A tryptophan near the end of the chain marks one edge of the binding site on this target, a restriction system protein with an Mrr-like N-terminal domain from Lactobacillaceae. All structures and outcomes here were computed, with no affinity measurements behind them.

Target sequence, possibly a single domain: MFDYTTATRDQKEEFLQDKILICLQATKQPMTNAQIREYLLKHVDELPANVTKLTTSKKGSVYSDFQIRVNMSITSLYKGGLVDHPKRGVTELTQLGKSINLNTGRKHMHKLIVEGWQK

Starting minibinder, 69 residues: MKKLTKEEKILQMRRIIGFIEDSRRNDEPIPPELISELASFVKSLGKEEVDDDVESVLKEAKELLKKLQ

Predicted starting complex, target first:
């Protein structure tokens, strides 16, 4: 079982990339960032109970590290061509993202993401 | 910040830029420390040998930092 608590930032983001893809494939609909986070909290058993612990920035913004890890993971999927943003605040699978089977295509997905960040 | 090669600096800057742009597009929070980190990378990369990638990422970073002012 993946140990989210002790994972590095990069390991958390890679784990979440997989889970977000599964979420969008399962729901088969566009989702907001908040809807994606809610789905993960309900369906991903590896997430610890306190994963949403809040941080307040010096400017008064309130967010959790989990929110930032999810948002970075969504951006990684976007850079890899696996999701797009049909409108503000909404994420959906591209045709490529729909085609990925993580049991057989995880390395391919990871390669797309790495290549997407290098452009 | 650990010692990074020129190529690693470029990659880290691209990741920060992409995250900030996507976060702005989606009305999501941007940790202030990432903005500071991007500014630090601009200074550090500015000391490296210039090529097309350095020039491109510096231009993007500087434009983004102005928008965030």
């Amino acid at each position: 079982m993946f140990d989210y608590t002790t994972a590095t930032r990069d390991q958390k983001e890679e784990f979440l990339q997989d889970k977000i893809l599964i979420c969008l494939q399962a729901t088969k609909q566009p989702m907001t960032n908040a809807q994606i986070r809610e789905y993960l909290l309900k369906h991903v058993d590896e997430l610890p109970a306190n994963v949403t612990k809040l941080t307040t920035s010096k400017k008064g913004s309130v967010y959790s590290d989990f929110q930032i890890r999810v948002n970075m993971s969504i951006t990684s999927l976007y850079k890899g061509g696996l999701v797009d943003h049909p409108k503000r605040g909404v994420t959906e699978l591209t045709q490529l993202g729909k085609s990925i089977n993580l049991n057989t295509g995880r390395k391919h997905m990871h390669k797309l993401i790495v290549e997407g960040w290098q452009k | 910040m650990k010692k990074l090669t020129k190529e690693e600096k470029i990659l880290q800057m691209r990741r920060i830029i992409g995250f900030i742009e996507d976060s702005r597009r989606n009305d999501e929070p941007i940790p202030p420390e990432l903005i500071s980190e991007l500014a630090s990378f601009v200074k550090s990369l500015g000391k490296e040998e210039v090529d097309d990638d350095v020039e491109s990422v510096l231009k993007e970073a500087k434009e983004l930092l102005k928008k965030l002012q």

The binder's first helix ran from target W117 past T75 to G89, and the following loop lay against target Y63, Q67 and I68. Each round made substitutions in the best design so far and was compared with it.

## Round 1

N26->D changed a residue hydrogen-bonded to the backbone of target G89, and G46->K a second-helix position without steady target contact. The result was a large predicted gain, and both were carried forward. D26 kept the bond, binder E37 gained a salt bridge to target R9, and binder D22 lost contact with target H85. Aspartate may suit nearby target R88, and lysine may steady the helix, but neither was tested alone.

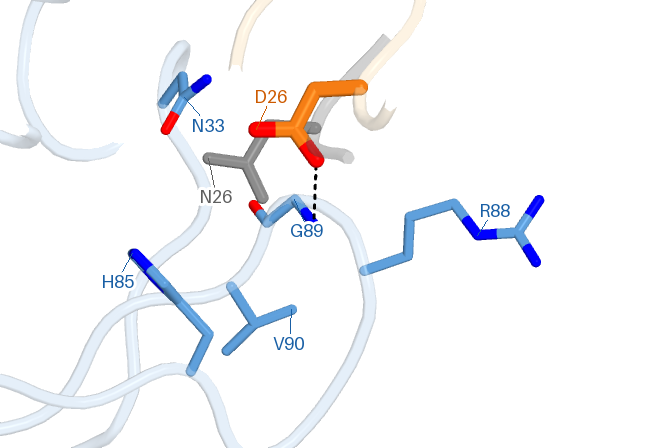
N26->D near target R88 and G89, with the old side chain gray, the new one orange and target residues blue. In every panel, a dashed line is a polar contact in that particular model; the description keeps to bonds found in a majority of the models.

## Round 2

R15->F replaced an arginine resting on target W117, G18->S a glycine grazing target T75 and W117, and P29->S a loop proline against target Y63, Q67 and I68. A large predicted loss followed. The variant could not be placed reliably; crowding along the helix or a looser loop might be responsible.

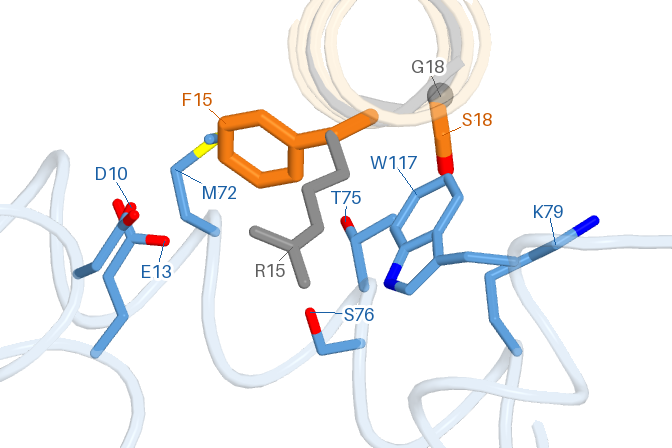
R15->F and G18->S laid onto the earlier pose, near target T75 and W117.

## Round 3

E28->F, P32->Q and E37->Q altered, respectively, a loop residue hydrogen-bonded to target Q67 and N71, a proline on target S57, and the partner of target R9. They were predicted to be strongly deleterious. No dependable pose emerged, though phenylalanine could not have supplied glutamate's hydrogen bonds.

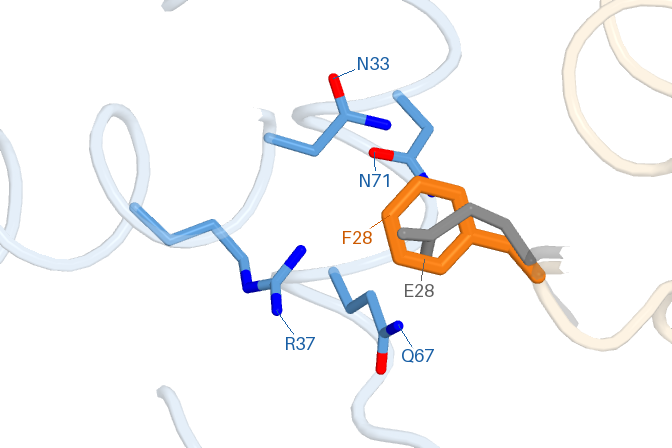
E28->F laid onto the earlier pose, beside target N33, R37, Q67 and N71.

## Round 4

D22->E and D26->T changed first-helix residues bonded to target T75 and G89, while P29->A changed the proline on target Y63, Q67 and I68. The predicted loss was large, and the binding geometry uncertain. Reshaping two polar contacts while freeing the loop may have spoiled the fit.

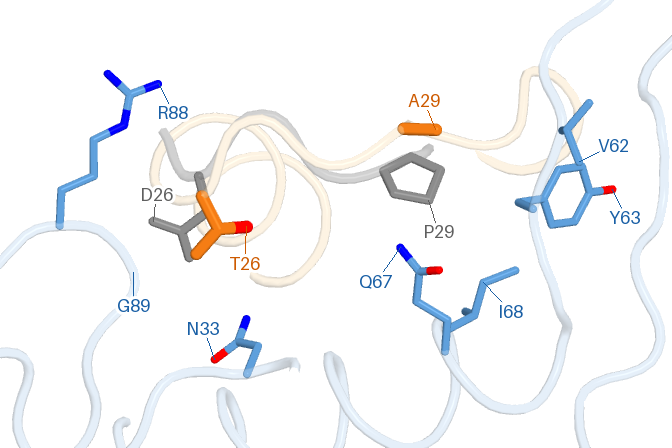
D26->T and P29->A with target Y63, Q67, I68 and G89.

## Round 5

R25->Y replaced a first-helix residue brushing target H85 and R88, and E37->D shortened the acid paired with target R9. Together they gave a large predicted loss. Y25 lay against target H85, K87 and R88, but D37 had no steady contact. The added packing perhaps failed to repay the missing salt bridge.

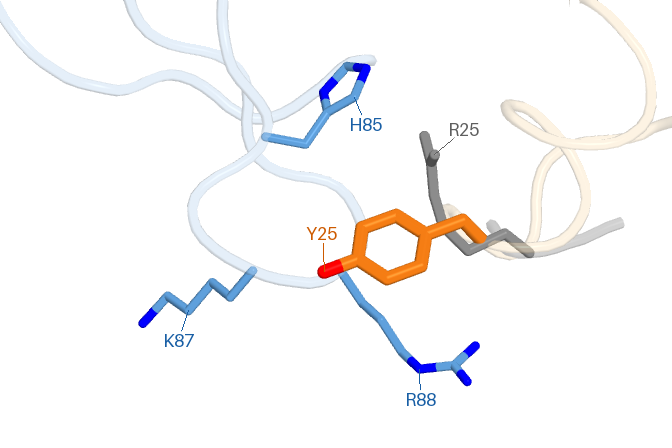
R25->Y beside target H85, K87 and R88.

## Round 6

F19->N replaced the first-helix ring seated on target I68, N71 and M72. With it came R25->Y, near target H85 and R88, and P31->W, at a loop proline against target Y63 and I68. The set was predicted to be strongly deleterious and yielded no trustworthy pose. Lost hydrophobic packing and an oversized loop residue were both plausible causes.

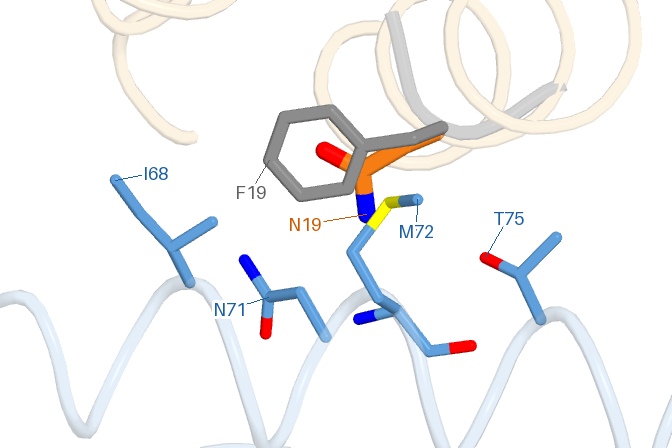
F19->N among target I68, N71, M72 and T75.

## Round 7

R14->K changed an arginine that touched target W117 and bonded to the Q118 backbone. E28->Q and E37->L changed the partners of target Q67, N71 and R9. A large predicted loss came with a different pose: K14 had no steady contact, Q28 grazed target T104 and H108, and L37 met target Q95 and L96. The original polar contacts may have helped set the orientation.

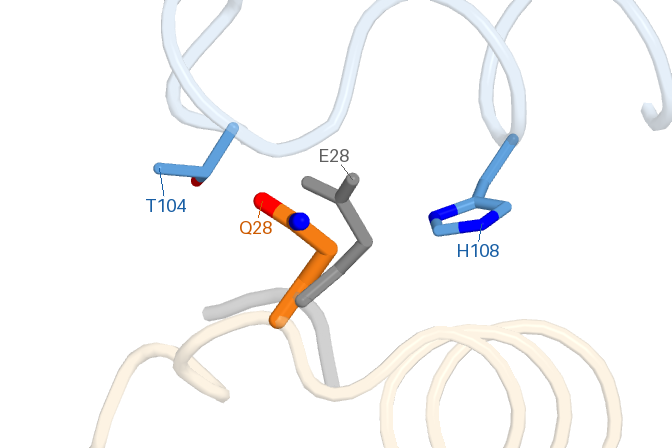
E28->Q near target T104 and H108, with the old binder laid onto the variant's pose.

## Round 8

L11->F and R15->V altered two first-helix residues on target W117, and R25->W one lightly touching target H85 and R88. This was predicted to be highly deleterious. F11 reached target V114, W117 and Q118, V15 still met W117, and W25 lay on target R88, so the contacts did not explain the loss.

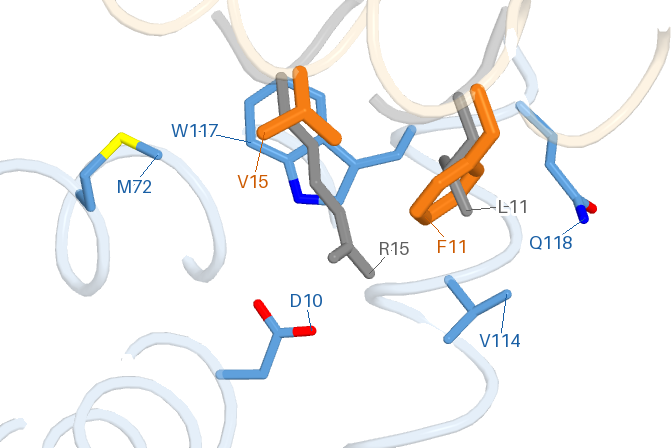
R15->V and L11->F with target D10, V114, W117 and Q118.

## Round 9

R25->L, P31->H and E37->K changed residues that had, respectively, skimmed target H85 and R88, rested on target Y63 and I68, and paired with target R9. The outcome was a large predicted loss without a reliable pose. Lysine may have been repelled by R9, and histidine may have fitted the proline's place poorly.

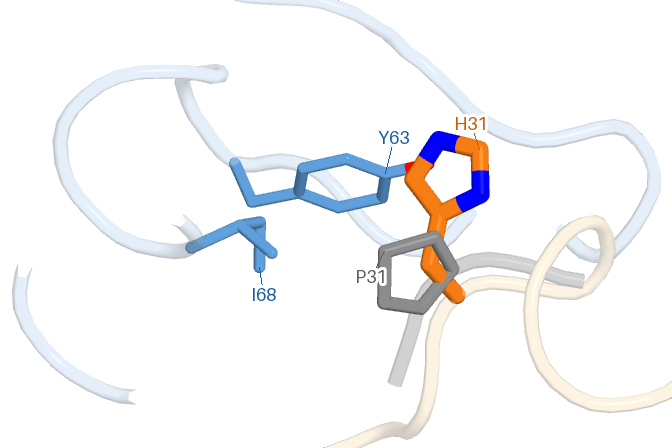
P31->H laid onto the earlier pose, beside target Y63 and I68.

## Round 10

R15->M replaced the arginine on target W117, and D22->E lengthened the acid bonded to target T75. The pair was predicted to be deleterious. Both contacts survived and E22 also bonded to target H85, but binder D26 stopped packing against target G89. Removing a positive charge near target D10 and E13 may have contributed.

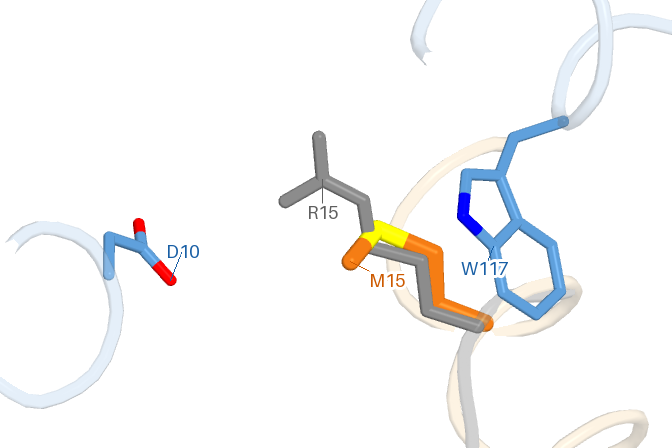
R15->M with target D10 and W117.

## Round 11

R15->F, at the contact with target W117, was paired with L34->I, at a second-helix residue only just reaching target R9 and I68. A large predicted loss left the binder's placement unresolved. Phenylalanine may suit the acidic surroundings poorly, or the beta-branched isoleucine may have disturbed its helix.

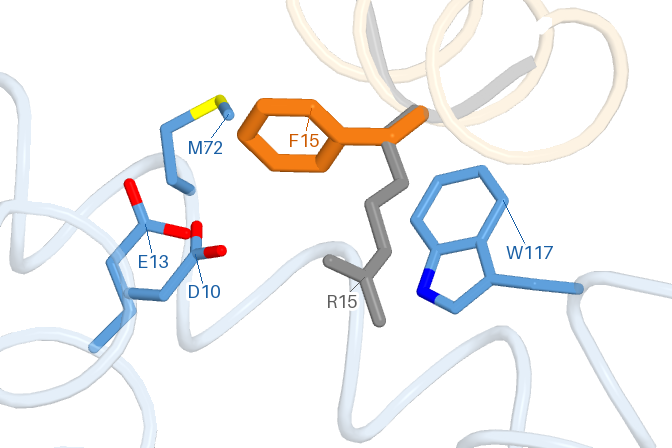
R15->F laid onto the earlier pose, near target D10, E13 and W117.

## Round 12

G18->E added a side chain close to target T75 and W117, E28->K reversed the charge facing target Q67 and N71, and E37->D shortened the partner of target R9. They were predicted to be strongly deleterious, with no convincing pose. Among several possible causes, K28 would have brought like charge near target R37.

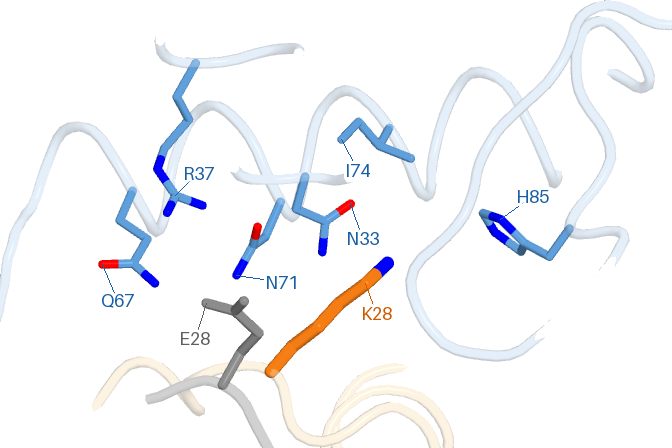
E28->K with target N33, R37, Q67 and N71.

## Round 13

D22->E, R25->K and D26->R changed the end of the first helix, which bonded to target T75 and G89 and brushed H85 and R88. The predicted loss was large. No pose was credible, but repulsion between binder R26 and target R88 offered one explanation.

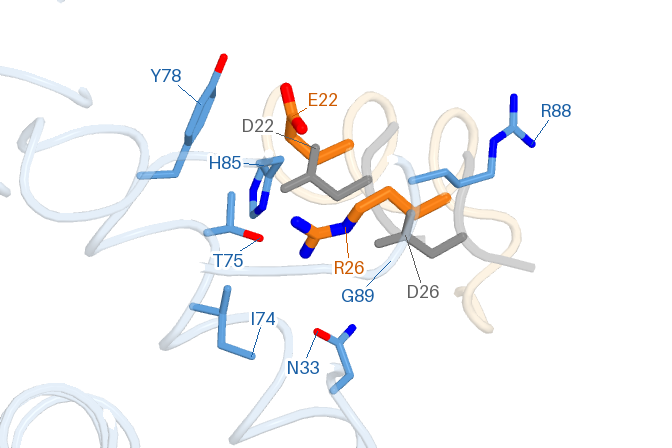
D26->R and D22->E near target T75, H85, R88 and G89.

## Round 14

R25->T altered a marginal contact with target H85 and R88, and E28->Q neutralized the acid bonded to target Q67 and N71. This brought a large predicted loss and an uncertain placement. Glutamine can still hydrogen-bond, so charge may have mattered, although threonine could also have weakened the helix.

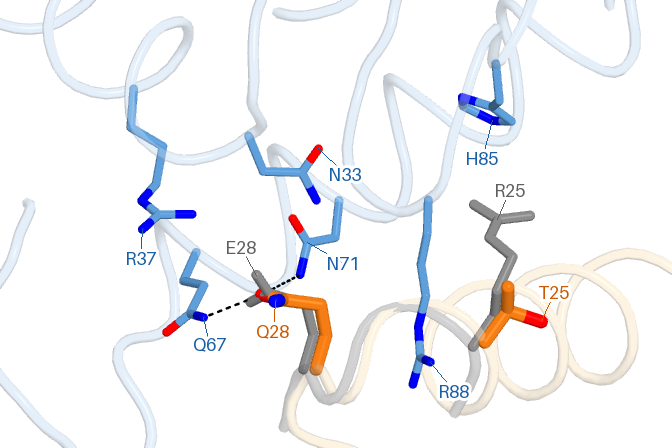
E28->Q and R25->T with target R37, Q67, N71 and R88.

## Round 15

P32->D and E33->Y changed the start of the second helix, where proline lay on target S57 and glutamate grazed target Y63. E60->Q changed a third-helix residue without steady target contact. The combination was predicted to be beneficial, and all three were carried forward. D32 packed against target S57 and K58 and bonded to the K58 backbone, Y33 bonded to target R69, and binder L68 gained a backbone hydrogen bond with target K59. This wider polar interface probably helped, though no substitution could be credited individually.

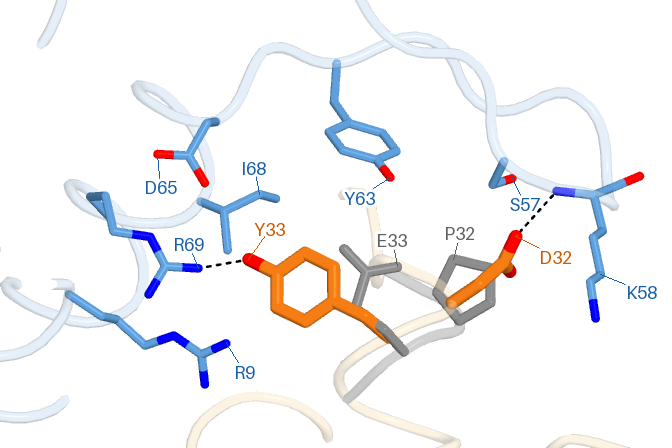
P32->D and E33->Y with target S57, K58, Y63 and R69.

## Round 16

R25->E changed a residue now making a backbone hydrogen bond with target R88, and D27->N a loop residue just touching that arginine. A predicted loss resulted. E25 kept the bond and lay against R88, but N27 had no steady contact, and packing on target T75 and G89 and binder E28's bond to target N33 disappeared. Small shifts in neighboring contacts may have been the cost.

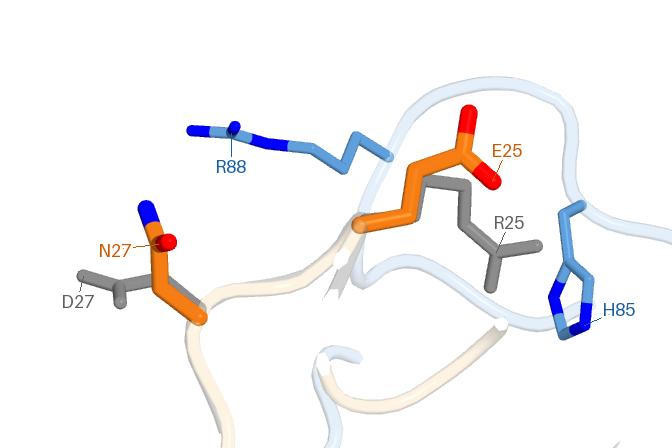
R25->E and D27->N beside target H85 and R88.

## Round 17

L11->Y enlarged a residue on target W117, D22->A removed the acid bonded to target T75, and L68->I changed the backbone-bonded partner of target K59. The set was predicted to be about neutral and was not kept. Y11 spread across target V114, W117 and Q118, while A22 and binder I68 scarcely reached their partners. Extra packing may have offset the lost bonds, or those bonds mattered little.

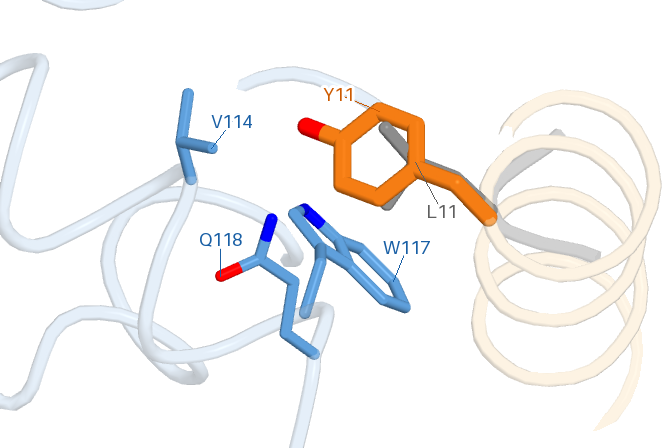
L11->Y with target V114, W117 and Q118.

## Round 18

E28->Q changed the loop acid bonded to target N33, Q67 and N71, and P29->A the proline against target Y63 and Q67. They produced a large predicted loss. Q28 retained only target N71, A29 only target Y63, and binder D26 lost hold of target G89. The loop may therefore have helped position the adjoining helix end.

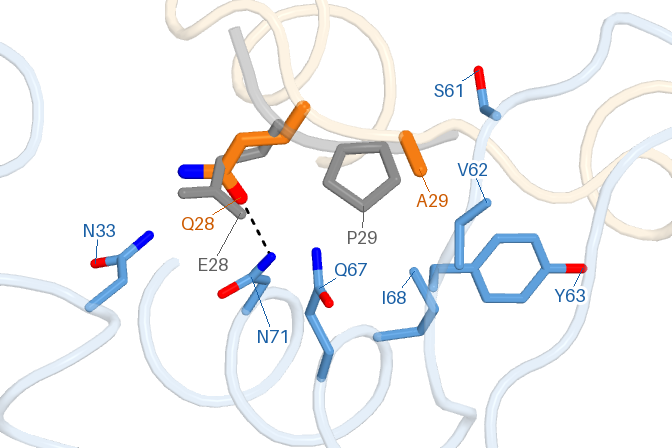
P29->A and E28->Q with target N33, Y63, Q67 and N71.

## The overall best design

The best design came from round 15 and carried N26->D, P32->D, E33->Y, G46->K and E60->Q. It showed a large predicted gain over the start, with a confidently modelled interface.

Final sequence: MKKLTKEEKILQMRRIIGFIEDSRRDDEPIPDYLISELASFVKSLKKEEVDDDVESVLKQAKELLKKLQ

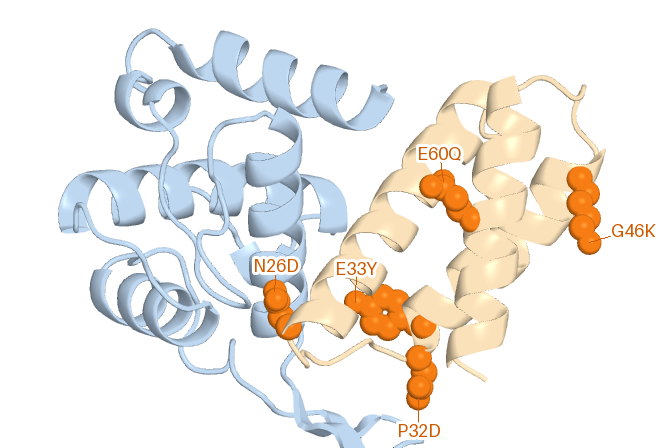
The whole final complex, with the target pale blue, the binder pale orange and side chains that differ from the start as orange spheres.

## What this target wanted

Along the binder's first helix, the predictions favored a hydrophobic residue at 11 against target W117, R14 at the target Q118 backbone, and R15 between target W117, D10 and E13. They also favored F19 on target I68 and M72, and aspartate at 26 beside target G89. Binder D22 bonded to target T75 but appeared dispensable in one combination.

In the loop, they favored glutamate at 28 for target N33, Q67 and N71, with prolines at 29 and 31 against target Y63. In the second helix, they favored D32 at target K58, Y33 at target R69, and a glutamate at 37 long enough to reach target R9.

Every variant that replaced binder R15, G18, R25, E28, P29, P31 or E37 brought a predicted loss, although substitutions always came in groups, leaving individual blame uncertain. The predictions argued against removing those charges, replacing the loop prolines, or adding bulk merely to make more contact.